# Designing a minibinder against UPF0260 protein OG2516_17096

A tryptophan set in a run of acidic residues was the most distinctive feature of this site on UPF0260 protein OG2516_17096, from Pseudomonadota. All structures and binding effects described here were a model's predictions, plausible guesses rather than measurements.

Target sequence: MPTAPAPARCSPMSDADDDPIPRDGLREGYWRDTPLTRMSAREWEALCDGCGKCCLNKLEDEESGEVALTRVACRLLDDASCRCAQYEIRHHFVPDCIRLTPATIPEHLYWLPQTCAYRLVHEGRDLFHWHPLISGTPETVHAAGVSVRGLTVPEFEVAEDEWEDHIIEEP

Starting binder, 67 residues: RYRIFFRVNEILQPIPDGYYRVTGRALVRGDDGSRYALAVTFEVARDATPRQIRRAARRAVRRALRQ

Computed backbone of the complex, before any changes:
Amino acid sequence: MPTAPAPARCSPMSDADDDPIPRDGLREGYWRDTPLTRMSAREWEALCDGCGKCCLNKLEDEESGEVALTRVACRLLDDASCRCAQYEIRHHFVPDCIRLTPATIPEHLYWLPQTCAYRLVHEGRDLFHWHPLISGTPETVHAAGVSVRGLTVPEFEVAEDEWEDHIIEEP
Amino acid sequence: RYRIFFRVNEILQPIPDGYYRVTGRALVRGDDGSRYALAVTFEVARDATPRQIRRAARRAVRRALRQ
């Protein structure tokens, strides 16, 4: 039997009338003091800053081992919101979509974006000021120039053998 | 000579005896300007590290290119 989480909006003083980010089920400041493996599913998912970088196709140079980001985006990425359009069932459409879990984060550090909250927390670092959990709005990641909003080309528009021509600097 | 990129995302399918069958993609550019996108399929132990997986992928691509 699933246990319903205590809604954060039950408290009038914590209803966050100045903070539009939903905080139901999130411990205050949890990213600073809670290991990734001890976060709730809700806390884990709320760490994503919405930058959209993990949904861009990436190329590892065989000789150097360096990972380059391309502007060629997963077909499920909504470029305006920088969120996956079919997140809950994404593996039905994109079987090779990477599953990030607290246990597997070390295996993905070689390609994770430099600003990714999962990397920052794994490394014991605080979130940046533009992160929605800090700023109170989902728009600050875009205003800071960190997201992929408006920078992408859908993968069905670019032949795979041309993706090298679409390598970009991480925004 | 070839310039080779691996796409980061792979599919790992469990197979018997504690192995995964790994399916990934490589992009290859030859000195003559030719370009290819190749499927790369190989097997690794289930406890293989990302580095070990990449090394196996590298061998598989280079083996295919010698044909």

The binder's first strand lay along a target strand, with backbone hydrogen bonds from binder I4, F6 and V8 to target E62, E60 and K58, respectively. Binder R7 rested against the tryptophan, target W163, while other arginines met the surrounding carboxylates. Each candidate was made from and compared with the reference, the best design up to that point.

Candidate 1. Bearing N9R and P50M, the binder was predicted to bind more strongly than the starting design. Loop residue N9 had hydrogen-bonded to the backbone of target D96; arginine instead formed salt bridges with target D96 and E155 and a hydrogen bond to N57. In the binder's helix, M50 reached target Y110, where proline had lacked a steady partner. Either substitution could have helped, and both were carried forward.

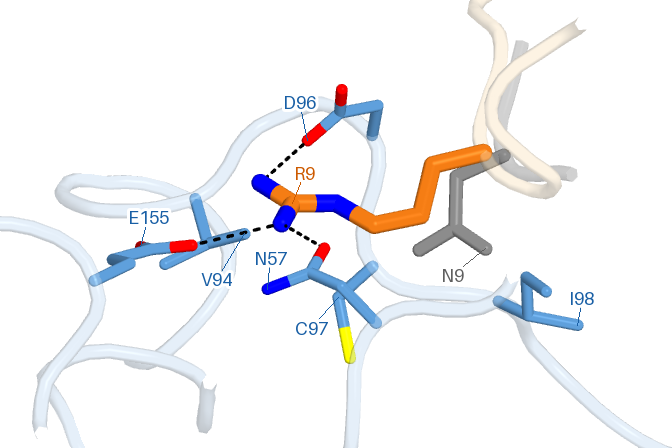
N9R near target N57, D96 and E155, with the old side chain gray, the new one orange and target residues blue. These views use one predicted model apiece and draw its polar contacts as dashes; the description keeps to bonds found in a majority of the models.

Candidate 2. Incorporating R9W and E10L was expected to reduce affinity sharply. W9 leaned on target I98 but gave up arginine's salt bridges and hydrogen bond, and the binder shifted. Position 10 lost only a glancing contact with target D96. Removing a positive charge from this acidic patch was the likelier cause.

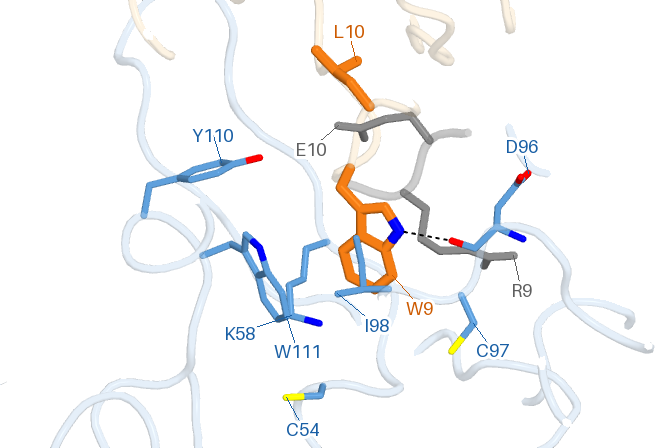
R9W and E10L near target D96, I98 and W111.

Candidate 3. I4Y with E10V raised a flag for a large predicted affinity loss. I4 had lain against target E62 in the strand pairing, while E10 had grazed target D96. The variant could not be placed reliably, so crowding by the larger tyrosine remained a guess.

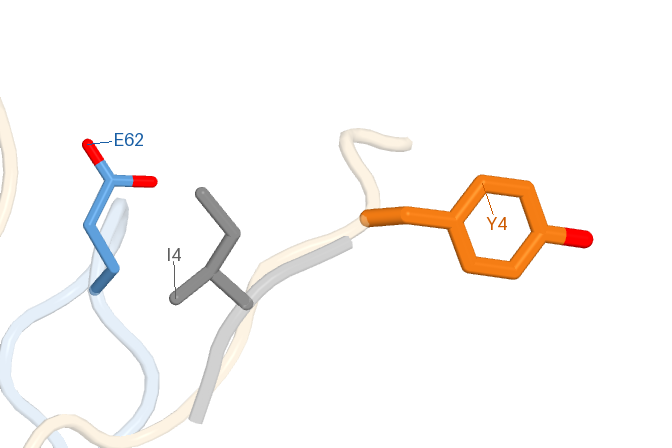
I4Y beside target E62, laid onto the reference pose.

Candidate 4. The set F6K and V8L stood far below the reference in predicted binding. F6 and V8 had paired with the target strand, and V8 had nestled against target K58, Y110 and W111. No dependable binding mode emerged. Leucine may have overfilled that space, or lysine may have been a poor replacement for a hydrophobic ring.

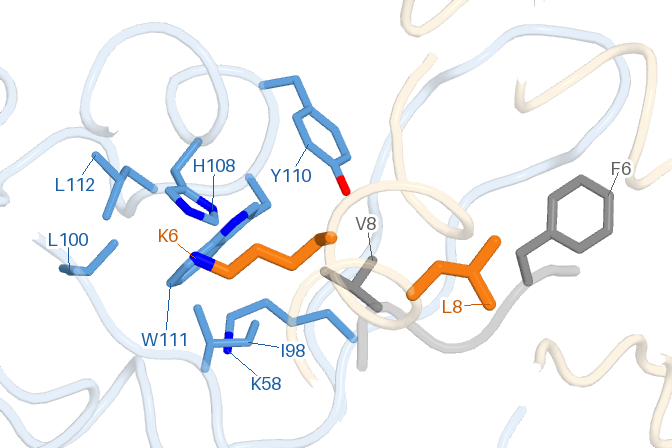
V8L and F6K laid onto the reference pose, near target K58, Y110 and W111.

Candidate 5. The binder with R25L and R29Q was computed to underperform the reference by a wide margin. These third-strand arginines had formed salt bridges with target E160 and E164, respectively. The new placement was uncertain, but neutral side chains presumably left that acidic helix less well complemented.

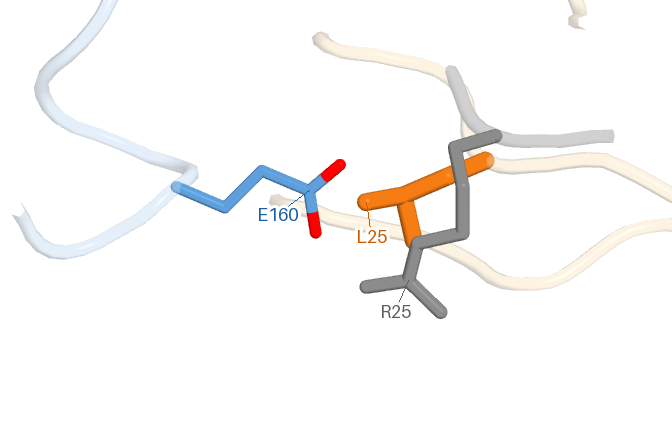
R25L beside target E160, laid onto the reference pose.

Candidate 6. Bearing F6R and E10I, the binder was predicted to bind far less strongly. Phenylalanine had rested against target E62, and E10 had been peripheral; the new contacts could not be trusted. As with lysine, the result suggested that nearby glutamates did not make position 6 suitable for a positive charge, although E10I could also have contributed.

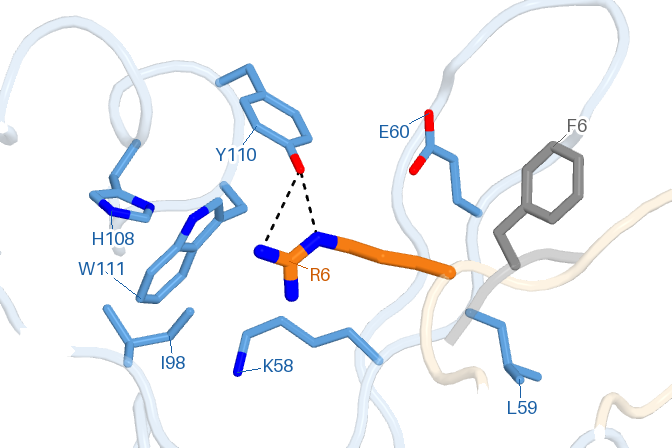
F6R near target K58, L59 and E60.

Candidate 7. Incorporating I11T and R54L cut modelled affinity steeply. I11, on the second strand, had covered target P95 and D96, and helix residue R54 had formed a salt bridge with target E60. Threonine offered less nonpolar surface and leucine no charge. Either might explain why the complex had no convincing arrangement.

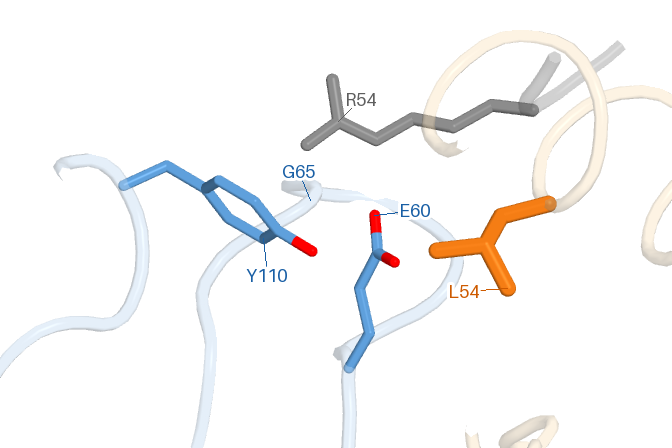
R54L near target E60, G65 and Y110.

Candidate 8. I4Q with F5W was flagged for a large computed drop in affinity. I4 had touched target E62, while F5 had fitted among target L59, E60, D61 and E164. A bulkier indole or a polar glutamine might have disturbed the paired strand, but no reliable structure was available to show this.

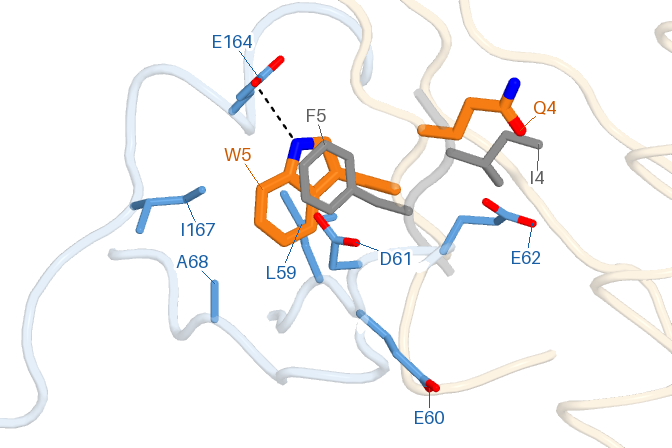
F5W and I4Q near target L59, E62, E164 and I167.

Candidate 9. The set I4V and R35M ranked far beneath the reference in the predictions. Valine trimmed the side chain facing target E62, and methionine removed the fourth-strand charge that had paired with target D165. The binder's position became uncertain. Losing the salt bridge was a plausible cause, though every candidate altered at position 4 fared poorly.

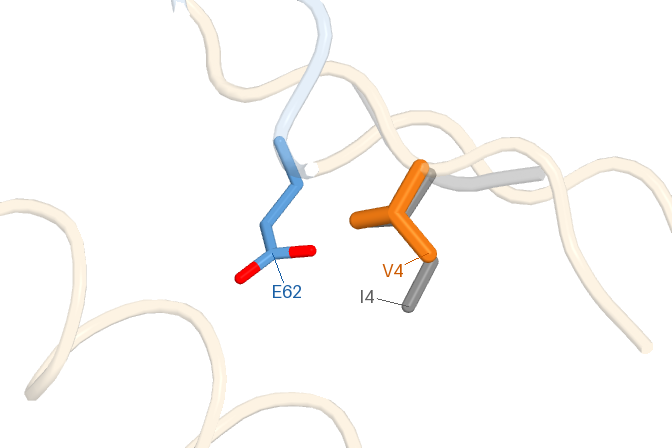
I4V beside target E62.

Candidate 10. The binder with I11A and Q13E was predicted to fall far short of the reference. Alanine only brushed target D96, where isoleucine had covered both P95 and D96. Binder R7 also lost its salt bridge to target D96, and binder V8 left target W111, though the binder's helix gained contacts. Position 13 had no steady partner either way, but its added negative charge may have been unwelcome near so acidic a surface.

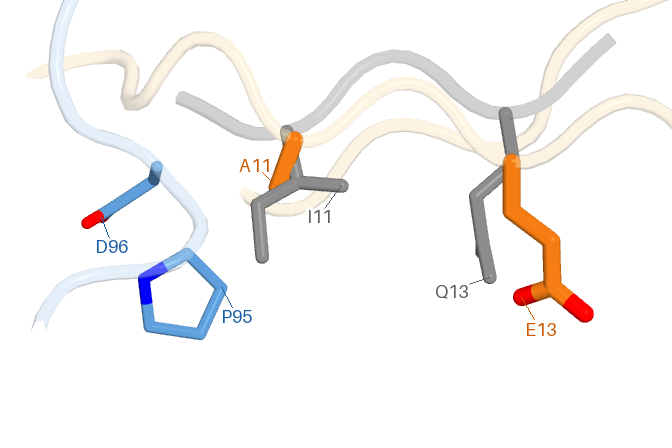
I11A and Q13E with target P95 and D96.

Candidate 11. Bearing F6L and R7I, the binder was modelled as binding more strongly. L6 preserved the backbone hydrogen bond to target E60. I7 stayed against target W163 while surrendering arginine's salt bridges to D96 and E160. Meanwhile, binder R25 picked up target D96, and binder M50 engaged target E107. A branched, strand-favoring hydrophobic residue may have suited the tryptophan better, though its effect was not isolated. Both substitutions entered the reference.

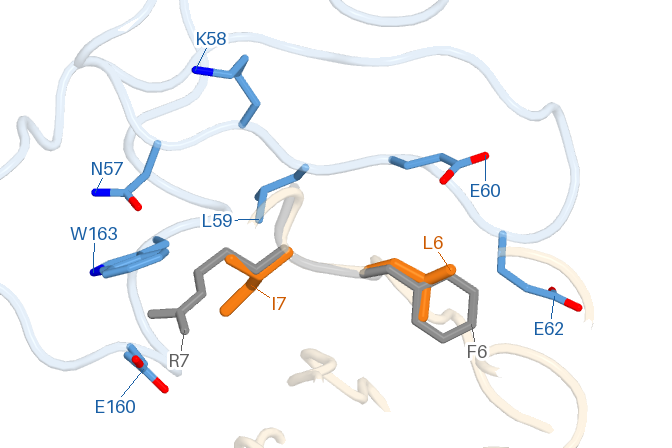
R7I and F6L near target E60, E160 and W163.

Candidate 12. Incorporating Y2R and E10R was expected to boost affinity. Position 2 made no steady target contact before or after. Position 10 exchanged a faint contact with target D96, a like charge, for a salt bridge with target E60, and binder F5 regained contact with target I167. The greater overall positive charge may have mattered as much as any single contact. Both substitutions were kept.

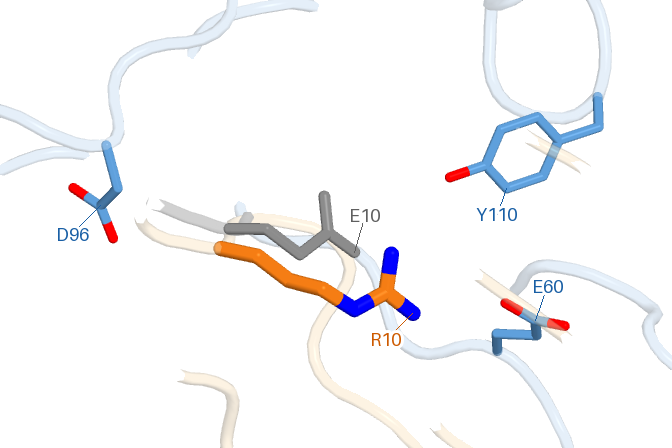
E10R near target E60, D96 and Y110.

Candidate 13. R9M with Y36A drew a flag for a predicted affinity loss. Methionine lay against target D96, C97 and I98, but could not reproduce arginine's hydrogen bond to N57 or its salt bridges to D96 and E155. Binder position 36 only skimmed target D161 in either form. As with R9W, nonpolar contact seemed an inadequate substitute for charge.

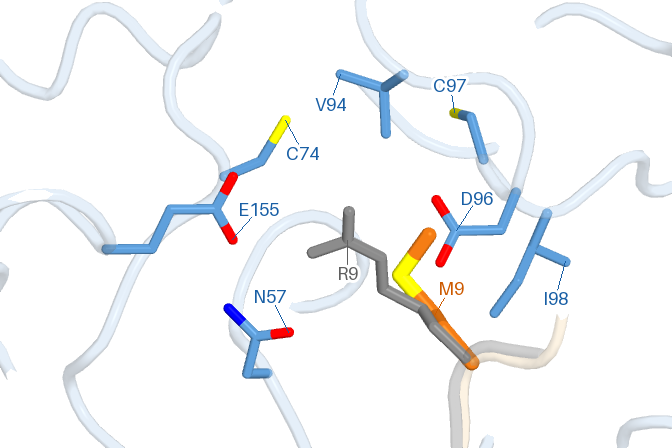
R9M near target N57, D96, I98 and E155.

Candidate 14. The set L6K and R58Y trailed the reference badly in computed binding. L6 had rested on target E60, while helix residue R58 had bridged to that glutamate and touched target E62. No trustworthy complex resulted. A positive charge at position 6 was again suspect, as was the removal of one from the helix.

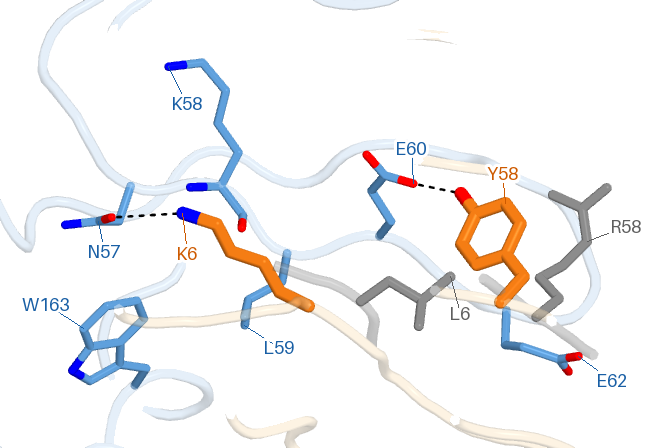
L6K and R58Y near target E60 and E62.

Candidate 15. The binder with L27I and R62F roughly matched the reference in predicted affinity. I27 kept leucine's contacts with target L59 and E160 and added W163. F62 lay against target E62 in place of a salt bridge, and binder R10 lost its bridge to target E60. Gains and losses may have cancelled, or each may have been small. The reference was retained.

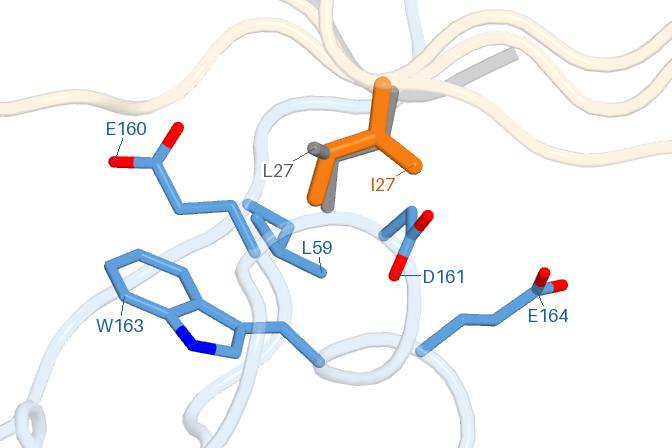
L27I near target L59, E160 and W163.

Candidate 16. Bearing L27V and T49V, the binder was predicted to bind with about unchanged strength. The shorter V27 lost target L59 but touched E160 and D161, while loop position 49 stayed at the fringe of target E107. Position 27 appeared to accept several aliphatic shapes. Neither substitution was adopted.

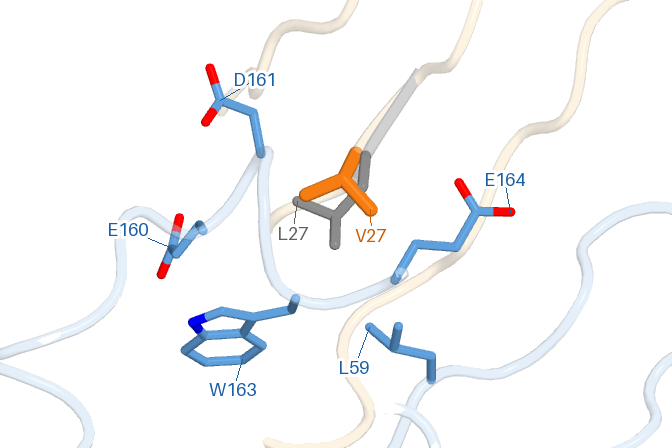
L27V near target L59, E160 and D161.

Candidate 17. Incorporating L6F and A37N left computed affinity essentially unaltered. Phenylalanine kept the backbone bond to target E60 and added contact with E62. N37 hydrogen-bonded to target E160, which alanine had scarcely reached. These extra contacts brought no evident benefit, and neither substitution was kept. The tolerated return to phenylalanine hinted that R7I had driven the gain in candidate 11.

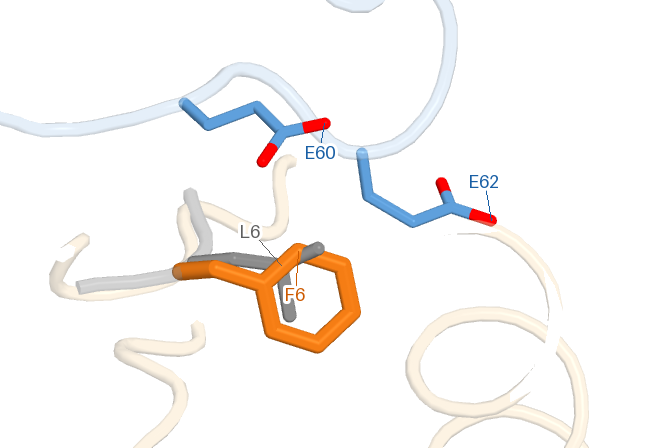
L6F beside target E60 and E62.

The best design was candidate 12, which carried Y2R, F6L, R7I, N9R, E10R and P50M. It was predicted to bind far better than the starting design, with a confidently modelled interface.

Final binder: RRRIFLIVRRILQPIPDGYYRVTGRALVRGDDGSRYALAVTFEVARDATMRQIRRAARRAVRRALRQ

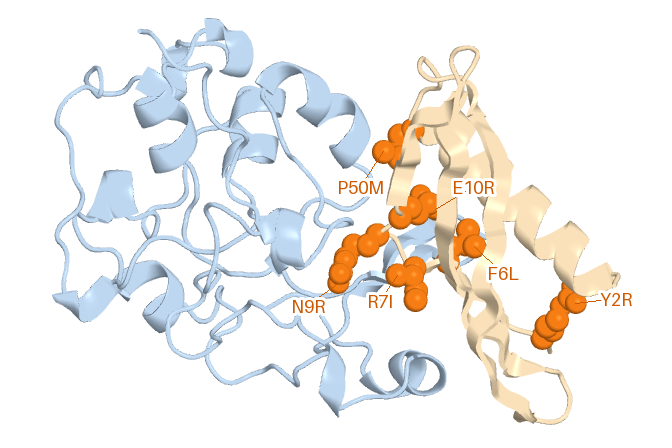
The final complex, with the target pale blue, the binder pale orange and side chains that differ from the start as orange spheres.

The predictions favored a largely hydrophobic binder strand paired by its backbone with target K58, E60 and E62. That meant isoleucine at 4, phenylalanine at 5, leucine or phenylalanine at 6, isoleucine at 7 against target W163, and valine at 8 against target W111. Binder I11 and M50 extended the packing to target D96 and Y110.

Around that core, they favored arginines facing the target's acids: R9 toward D96 and E155, R25 toward D96 and E160, R29 and R35 toward E164 and D165, and R10, R54 and R58 toward E60. Binder positions 27, 37, 49 and 62 appeared more forgiving.

The predictions argued against placing a positive charge at binder position 6, replacing I4, enlarging F5 or V8, shrinking I11, making position 10 hydrophobic, or removing the arginines at 9, 25, 29, 35, 54 and 58. Because substitutions always came in pairs, each of these single-position preferences remained an inference.